Side chains at the interface of a minibinder and a plant WD40 domain

The binder covers a surface built from neighbouring β-strands and the loops between them. Hydrophobic side chains lie along the strands, and one loop carries a pair of aspartates. The target is an anaphase-promoting complex subunit 4 WD40 domain-containing protein from flowering plants, and the binder is a 66-residue miniprotein.

Target sequence: MPSHSGFEWSVPADVESLAWDPHAEHSFVVSLDKGMVKGIDVCAIQSDSTSQSTVFTLHAHDKACTSVSYNLSAANLLATASMEQTVKLWDLSNQQPSHVASYDPKTGPVFSISFSKDDPFLLAIGGYDGKLKVWNTLLDAGVSRMVKGDK

Starting binder sequence: SPLTLYAKVRRVEDANGPTYFAELYRDDDDGRSRFQALRIPPPDAEETVVPFEPTDDSVYEATLPR

Backbone model:
């Protein structure tokens, strides 16, 4: 994953989740215990200098961002989930994240989320209380506008 | 038209202990297919299958036994 060209790379201790961009093999995001999400480009990583490789920082939530998931069909569509009991969708275009949607799944604190490979706009959501949801994100007006615009 | 969706709990062992997943399935004309896996907290029951119920056009929900 990180290159071994004479440097070491380590995950900071406050990272909650990590996801690789399926549309850019050298990019990933990490989510943090205070709700921040950072975009990282591994081609710019130097030993112990992850701040130089950060291409964006997003204040996604006000509590821990427990899970992130990239959409496998729509480039730059990212989902984030939090202990604050919300799921949010973001457009990461031009490394300038913008908010697309907020959703309260009624699961309490969210443990994990995952976009489907086979039905790309279905988002699975799991709460700490054992509730599971599948959300068809294409029915959100913000997502629809984003997807239509990319056509 | 509504999809028939359900979740099955799967346990995966590794060096640091078990990780649990909800494997999400749908029935289609050619039979059952898995379309997603979602990490979950450890469930109370190991062999759990639960159906999803539609709540509206955009959301399906299920509850794992506690």
């Amino acid at each position: 994953m990180p290159s071994h060209s004479g440097f070491e790379w380590s995950v900071p201790a406050d990272v909650e989740s990590l996801a690789w961009d399926p549309h850019a093999e050298h990019s990933f995001v990490v989510s943090l215990d205070k709700g921040m999400v950072k975009g990282i480009d591994v081609c710019a990583i130097q030993s112990d200098s992850t701040s130089q490789s950060t291409v964006f920082t997003l204040h996604a939530h006000d509590k821990a961002c427990t899970s992130v998931s990239y959409n496998l069909s729509a480039a730059n569509l990212l989902a984030t989930a939090s202990m604050e009991q919300t799921v949010k969708l973001w457009d990461l275009s031009n490394q300038q994240p913008s908010h697309v949607a907020s959703y309260d799944p009624k699961t309490g604190p969210v443990f994990s989320i995952s976009f489907s490979k086979d039905d790309p706009f279905l988002l699975a959501i799991g709460g700490y209380d054992g509730k599971l949801k599948v959300w068809n994100t294409l029915l959100d007006a913000g997502v629809s506008r984003m997807v239509k615009g990319d056509k | 038209s509504p999809l028939t969706l359900y979740a099955k709990v799967r346990r995966v062992e590794d060096a640091n202990g078990p990780t649990y997943f909800a494997e999400l399935y749908r029935d289609d004309d050619d039979g059952r297919s898995r379309f997603q896996a979602l990490r979950i907290p450890p469930p109370d029951a190991e062999e759990t299958v639960v159906p999803f119920e539609p709540t509206d056009d955009s959301v399906y929900e299920a509850t794992l036994p506690r």

Every structure and outcome described here comes from computation, and none from experiment.

At the start, the binder's third strand runs along target residues F111 to S116. Its sixth strand and the flanking loops form backbone hydrogen bonds with target G130, L132, V134 and N136. Salt bridges join binder R26 to target D119, and binder E61 to target K133. Mutations are always in the binder, and each variant is compared with the parent sequence, meaning the best design up to that point.

Variant 1. With Q36M and L38F, the binder is predicted to bind about as well as before. Both sit in the third strand. Methionine cannot keep the glutamine's hydrogen bonds to target S114 and F115, and rests against S116 and A124. Phenylalanine keeps the leucine's contacts with target A124 and I125, but exchanges S112 and I113 for G126 and L132. Added hydrophobic contact may offset the lost polar bonds. The parent sequence stays.

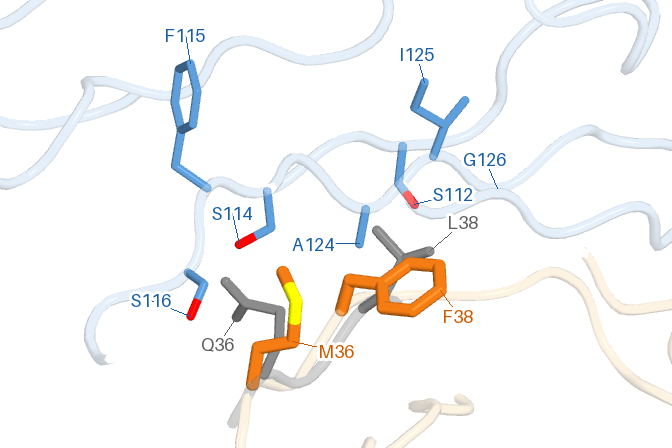
L38F and Q36M near target S112, S114, S116, A124 and I125, with old side chains in gray, new ones in orange and target residues in blue. Only one of the repeated predictions is pictured each time, with dashes for its possible hydrogen bonds; the text goes by what most predictions agree on, which may be fewer bonds.

Variant 2. Versus the parent sequence, A22P with L38Y is predicted to bind far worse. Binder A22, in the second strand, only grazes target L132, while L38 sits among S112, I113, A124 and I125. The variant cannot be placed reliably on the target, so explanations are tentative. Proline lacks the backbone NH that a strand uses for pairing, and tyrosine may bury a hydroxyl where phenylalanine was tolerated.

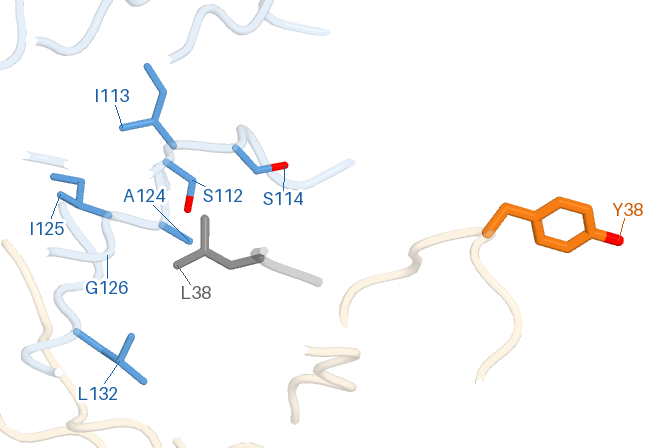
L38Y near target S112, I113, A124, I125 and L132, with the variant overlaid on the parent's pose.

Variant 3. It would seem that R26K with A62K leaves predicted affinity lower. Lysine 26, in the second strand, keeps the salt bridge to target D119, and lysine 62, in the sixth, keeps the backbone bond to L132. Binder F52 does lose touch with target K133, but the contacts explain little. A long cationic side chain may be unwelcome so near the target's own K131 and K133.

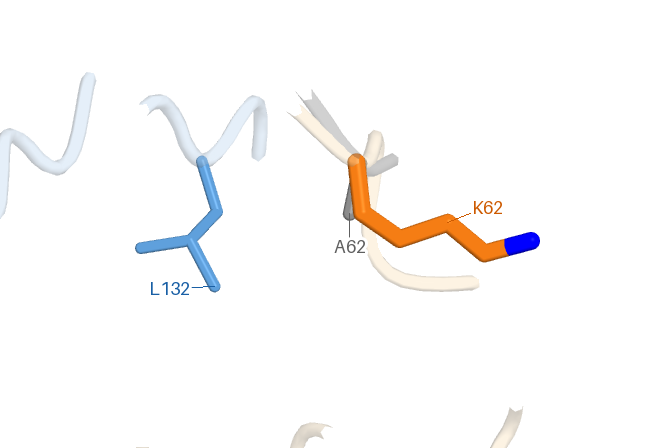
A62K beside target L132.

Variant 4. If S58T and L64T are introduced, binding is expected to weaken. Both are loop positions flanking the sixth strand. T58 preserves the serine's contacts with target N136 and L139. T64 still meets target G130 and L132, and even adds a hydrogen bond to the G130 backbone. The contacts do not account for the decline, though threonine offers L132 less hydrophobic surface than leucine does.

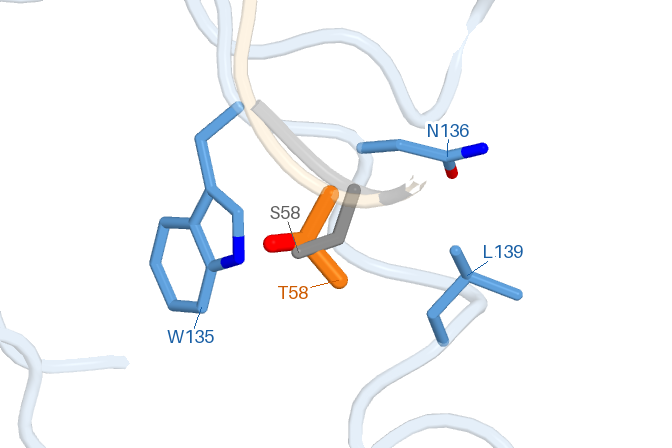
S58T with target W135, N136 and L139.

Variant 5. The S58Y, Y60L variant is predicted to bind less avidly than the parent sequence. Tyrosine 58 still touches target L139 but loses the backbone hydrogen bond to N136. Leucine 60 retains the backbone bond to target V134. A bulky ring at 58 may pull the end of the paired segment away, although the loss of the ring at 60 could also contribute.

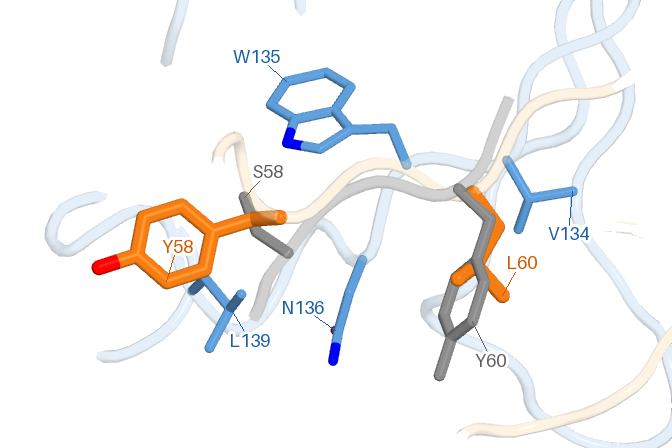
S58Y and Y60L alongside target V134, W135, N136 and L139.

Variant 6. With F52W and A62E, the binder is expected to bind far less avidly. In the parent, the loop residue F52 lies across target L132, K133 and V134, and A62 pairs with the L132 backbone. No dependable arrangement of the complex emerges for the variant. The larger indole may crowd this patch, or glutamate may fit poorly in the alanine's place.

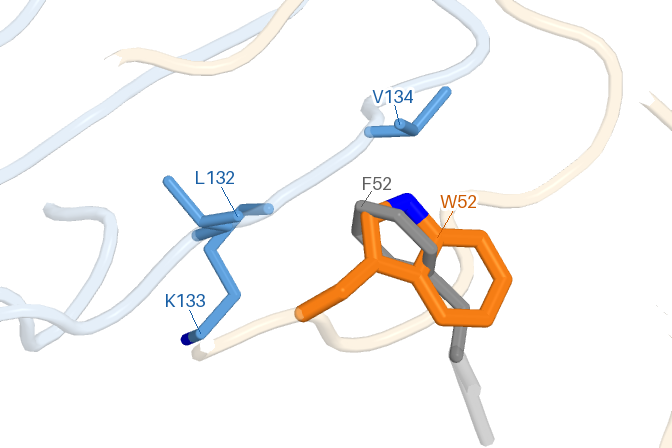
F52W near target L132, K133 and V134, with the variant superimposed on the parent's pose.

Variant 7. Versus the parent sequence, A22L with E61L is modelled as a far weaker binder, and its position on the target is uncertain. Leucine 61 cannot form the glutamate's salt bridge with target K133. Leucine 22 adds bulk near target L132, where there may be little room. Either mutation could be responsible.

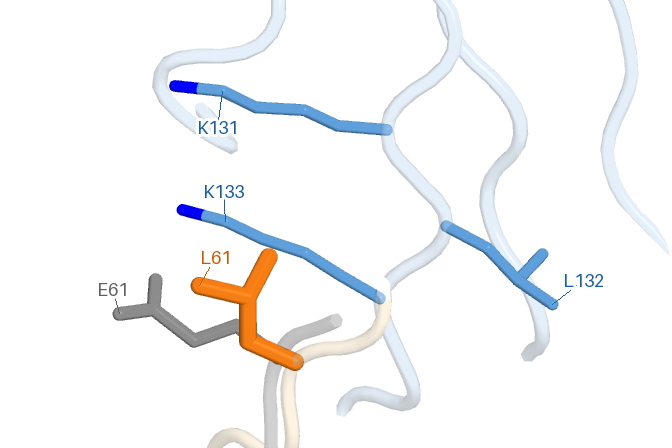
E61L near target K131, L132 and K133.

Variant 8. It would seem that E46D with P51L leaves predicted affinity about where it was. Position 46 is in a loop and 51 is in the fourth strand, and neither engages the target consistently before or after mutation, which probably explains the indifference. The starting design remains the parent sequence.

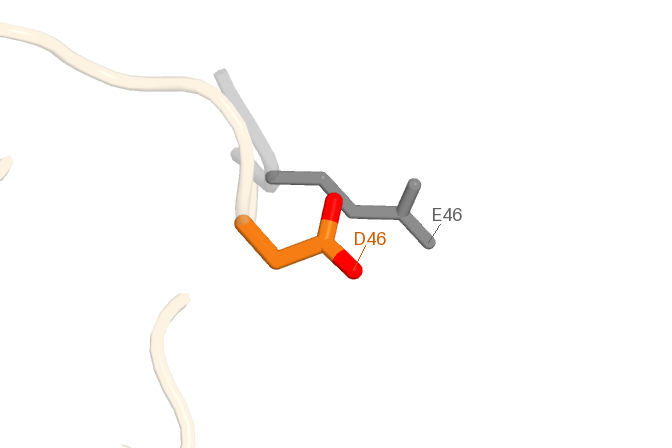
E46D, with no target residue near enough to show.

Variant 9. If S33R and T55L are introduced, binding is predicted to improve. Neither original residue has a lasting contact with the target. Arginine 33, in the third strand, now reaches target D118 and D119 and forms salt bridges with them. Leucine 55, in the fifth strand, leans on target K133, whose long aliphatic stem can suit a hydrophobic neighbour. Both plausibly help by extending the interface, and both are carried into the new parent sequence.

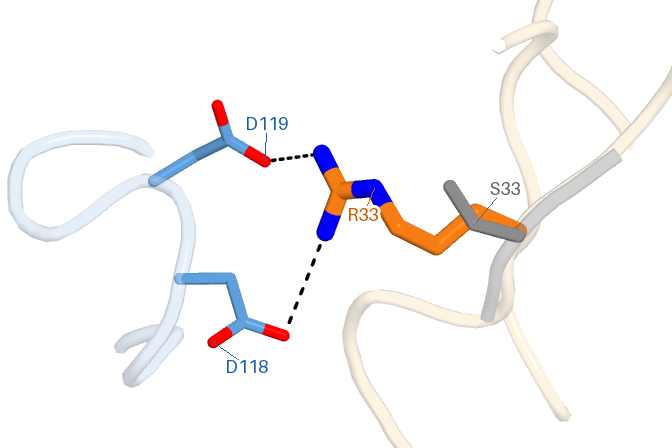
S33R with target D118 and D119.

Variant 10. The L24K, V59S variant is predicted to bind far less avidly than the parent sequence, with no trustworthy binding pose. Binder L24, in the second strand, lightly brushes target A124 and V134, and V59, in the sixth, rests against K133 and W135. Lysine probably puts a charge in hydrophobic surroundings, while serine gives up nonpolar surface and is a poorer strand former than valine.

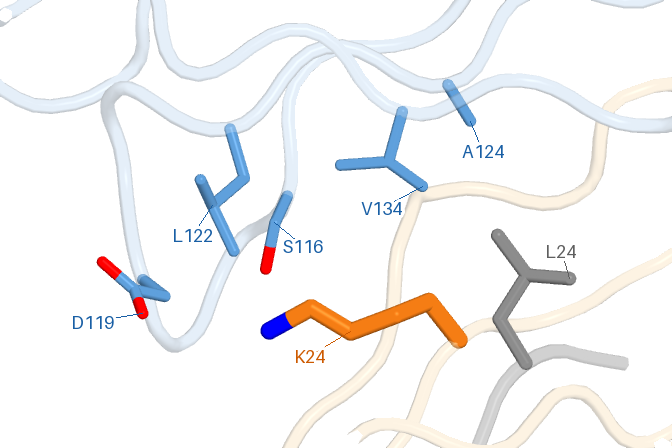
L24K near target L122, A124 and V134.

Variant 11. With A22Q and R26L, predicted binding is much weaker, and the complex is too uncertain to inspect. Leucine 26 has no charge to continue the salt bridge with target D119. Glutamine 22 brings a larger, polar group toward target L132. This is another enlargement of A22 accompanying a steep fall, but again it does not come alone.

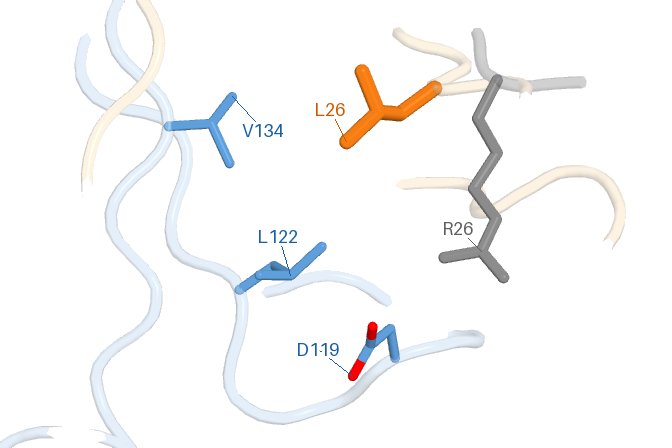
R26L near target D119, L122 and V134.

Variant 12. Versus the parent sequence, L55T with S58A is expected to bind worse. Restoring threonine at 55 removes the contact with target K133, whereas alanine 58 keeps the serine's contacts with N136 and L139. This fits a useful role for L55. However, every variant that replaces S58 has also fared worse, so the serine may matter in a way its contacts do not reveal.

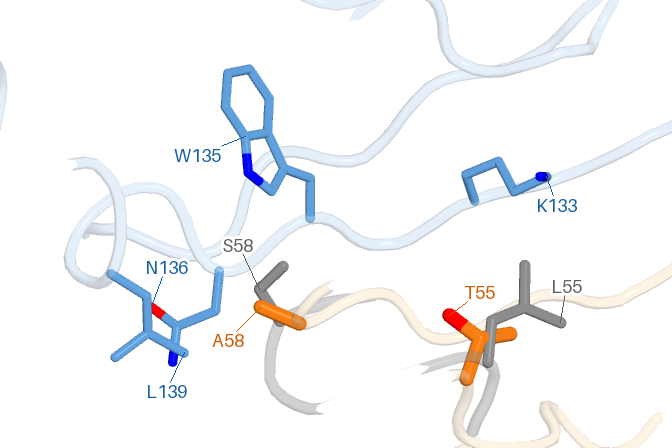
S58A and L55T near target K133, W135, N136 and L139.

Variant 13. It would seem that P41L with A62K lowers the computed affinity. Leucine 41 meets the same target rings as proline, F111 and Y128, and K62 keeps the backbone bond to L132. Elsewhere, binder V59 loses target K133 and binder R66 loses its hydrogen bond to D129. Proline may usefully stiffen its loop, but A62K is shared with variant 3 and could account for both declines.

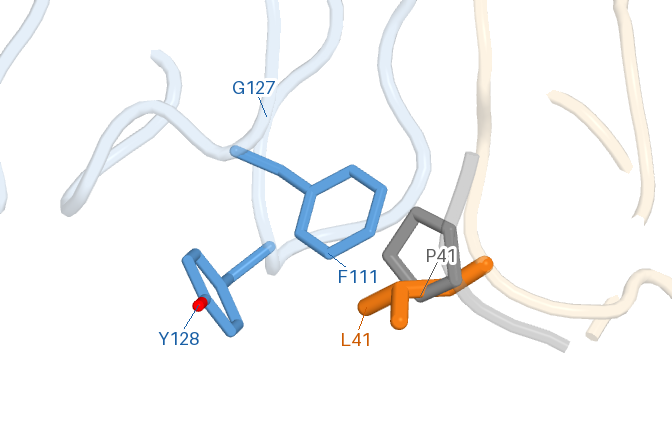
P41L with target F111, G127 and Y128.

Variant 14. If Q36T and E61D are introduced, the prediction is stronger binding. Both shorten a side chain while keeping its polar role. T36 still hydrogen-bonds to target S114 and the F115 backbone, and D61 keeps the salt bridge to K133, though it no longer touches K131. Binder F35, Y60 and L64 gain contacts with target L122, V134 and G130 respectively, while V59 loses K133 and R66 loses its bond to D129. Shorter side chains may let the surfaces settle closer, and threonine suits a strand. The pair is carried into the new parent sequence.

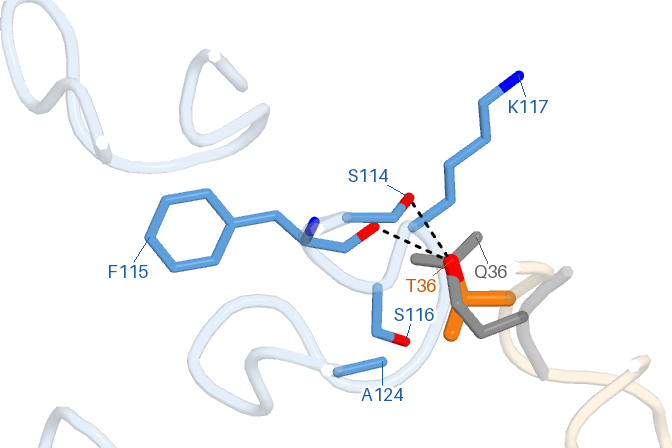
Q36T with target S114, F115 and S116.

Variant 15. The V59Y, Y60L variant is predicted to bind far less avidly than the parent sequence. Valine 59 makes only glancing contacts by now, and tyrosine there settles against target Y103. Leucine 60 loses the backbone bond to target V134 and hardly reaches that residue. Binder F52 also parts from target K133 and V134. Since Y60L kept the backbone bond in variant 5, the new ring at 59 may be what prises the strands apart.

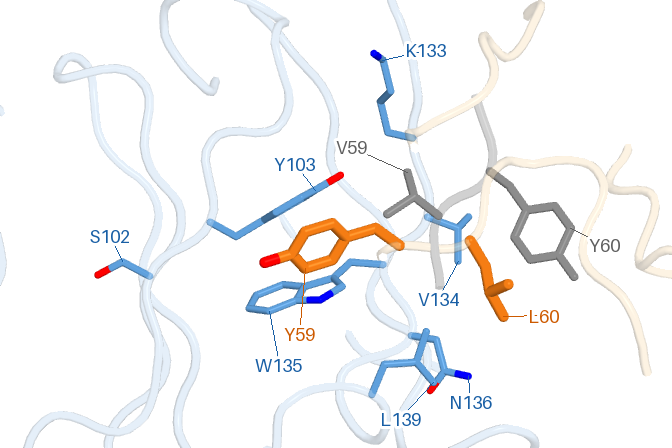
V59Y and Y60L near target Y103, K133, V134 and W135.

Variant 16. With F35Y and D61E, the binder is expected to bind less avidly. Tyrosine 35, in the third strand, loses the backbone bond to target S116 and trades hydrophobic L122 for D118 and D119, perhaps because its hydroxyl prefers polar company. Binder T36 also loses its bond to target F115. The restored E61 keeps the K133 salt bridge, so the visible disruption centres on position 35, although the reversion may contribute.

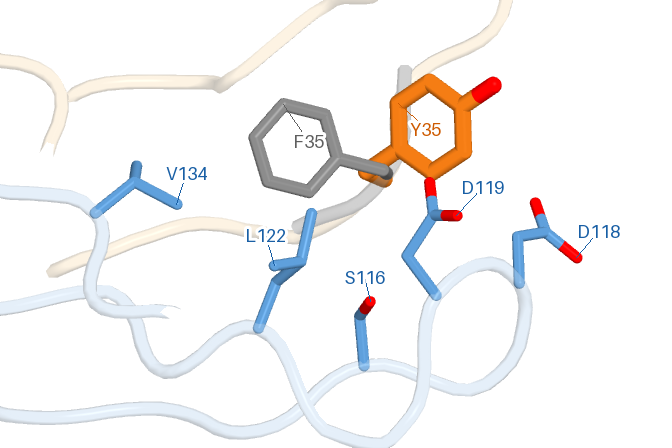
F35Y near target S116, D118, D119 and L122.

Variant 17. Versus the parent sequence, A22V with R33E is predicted to bind worse. Valine 22 makes fuller contact with target L132 than alanine does. In this parent, R33 only skims target D118, but glutamate places a negative charge close to that aspartate. Repulsion is a reasonable explanation, though valine may also be too large.

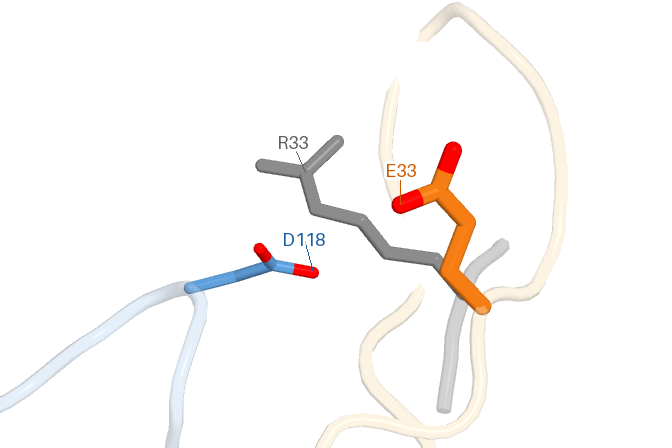
R33E beside target D118.

The best design overall is variant 14, which carries S33R, Q36T, T55L and E61D. It is predicted to bind far better than the starting design, and its interface is modelled with confidence.

Final binder sequence: SPLTLYAKVRRVEDANGPTYFAELYRDDDDGRRRFTALRIPPPDAEETVVPFEPLDDSVYDATLPR

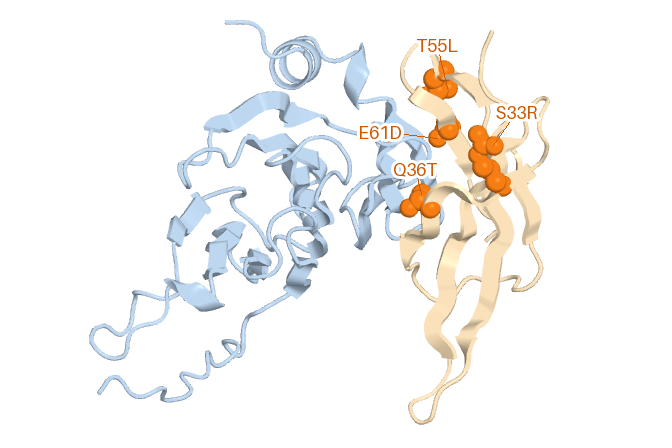
The final complex, with the target in pale blue, the binder in pale orange and the side chains that differ from the start as orange spheres.

For this target, the predictions favor a binder that preserves backbone pairing: positions 58, 60, 62 and 64 with target N136, V134, L132 and G130, along with the bonds from 35 and 39 to S116 and S112. They favor hydrophobic side chains over the strands, with binder L24 and L38 at target A124, F35 at L122, F52 and Y60 at V134, L64 at L132, and P41 against F111 and Y128.

Among polar residues, they favor threonine at 36 for target S114 and F115, aspartate at 61 for K133, and arginine at 26 for D119. R33 and L55 are worth keeping, although their contacts are not firm in the final complex.

The predictions discourage negative charge near target D118, removal of the salt bridges, lysine at binder 24, larger residues at 22 and 62, replacement of S58, tyrosine at 35 or 59, and tryptophan at 52. Because every mutation was tested with a partner, these preferences for individual positions remain inferences.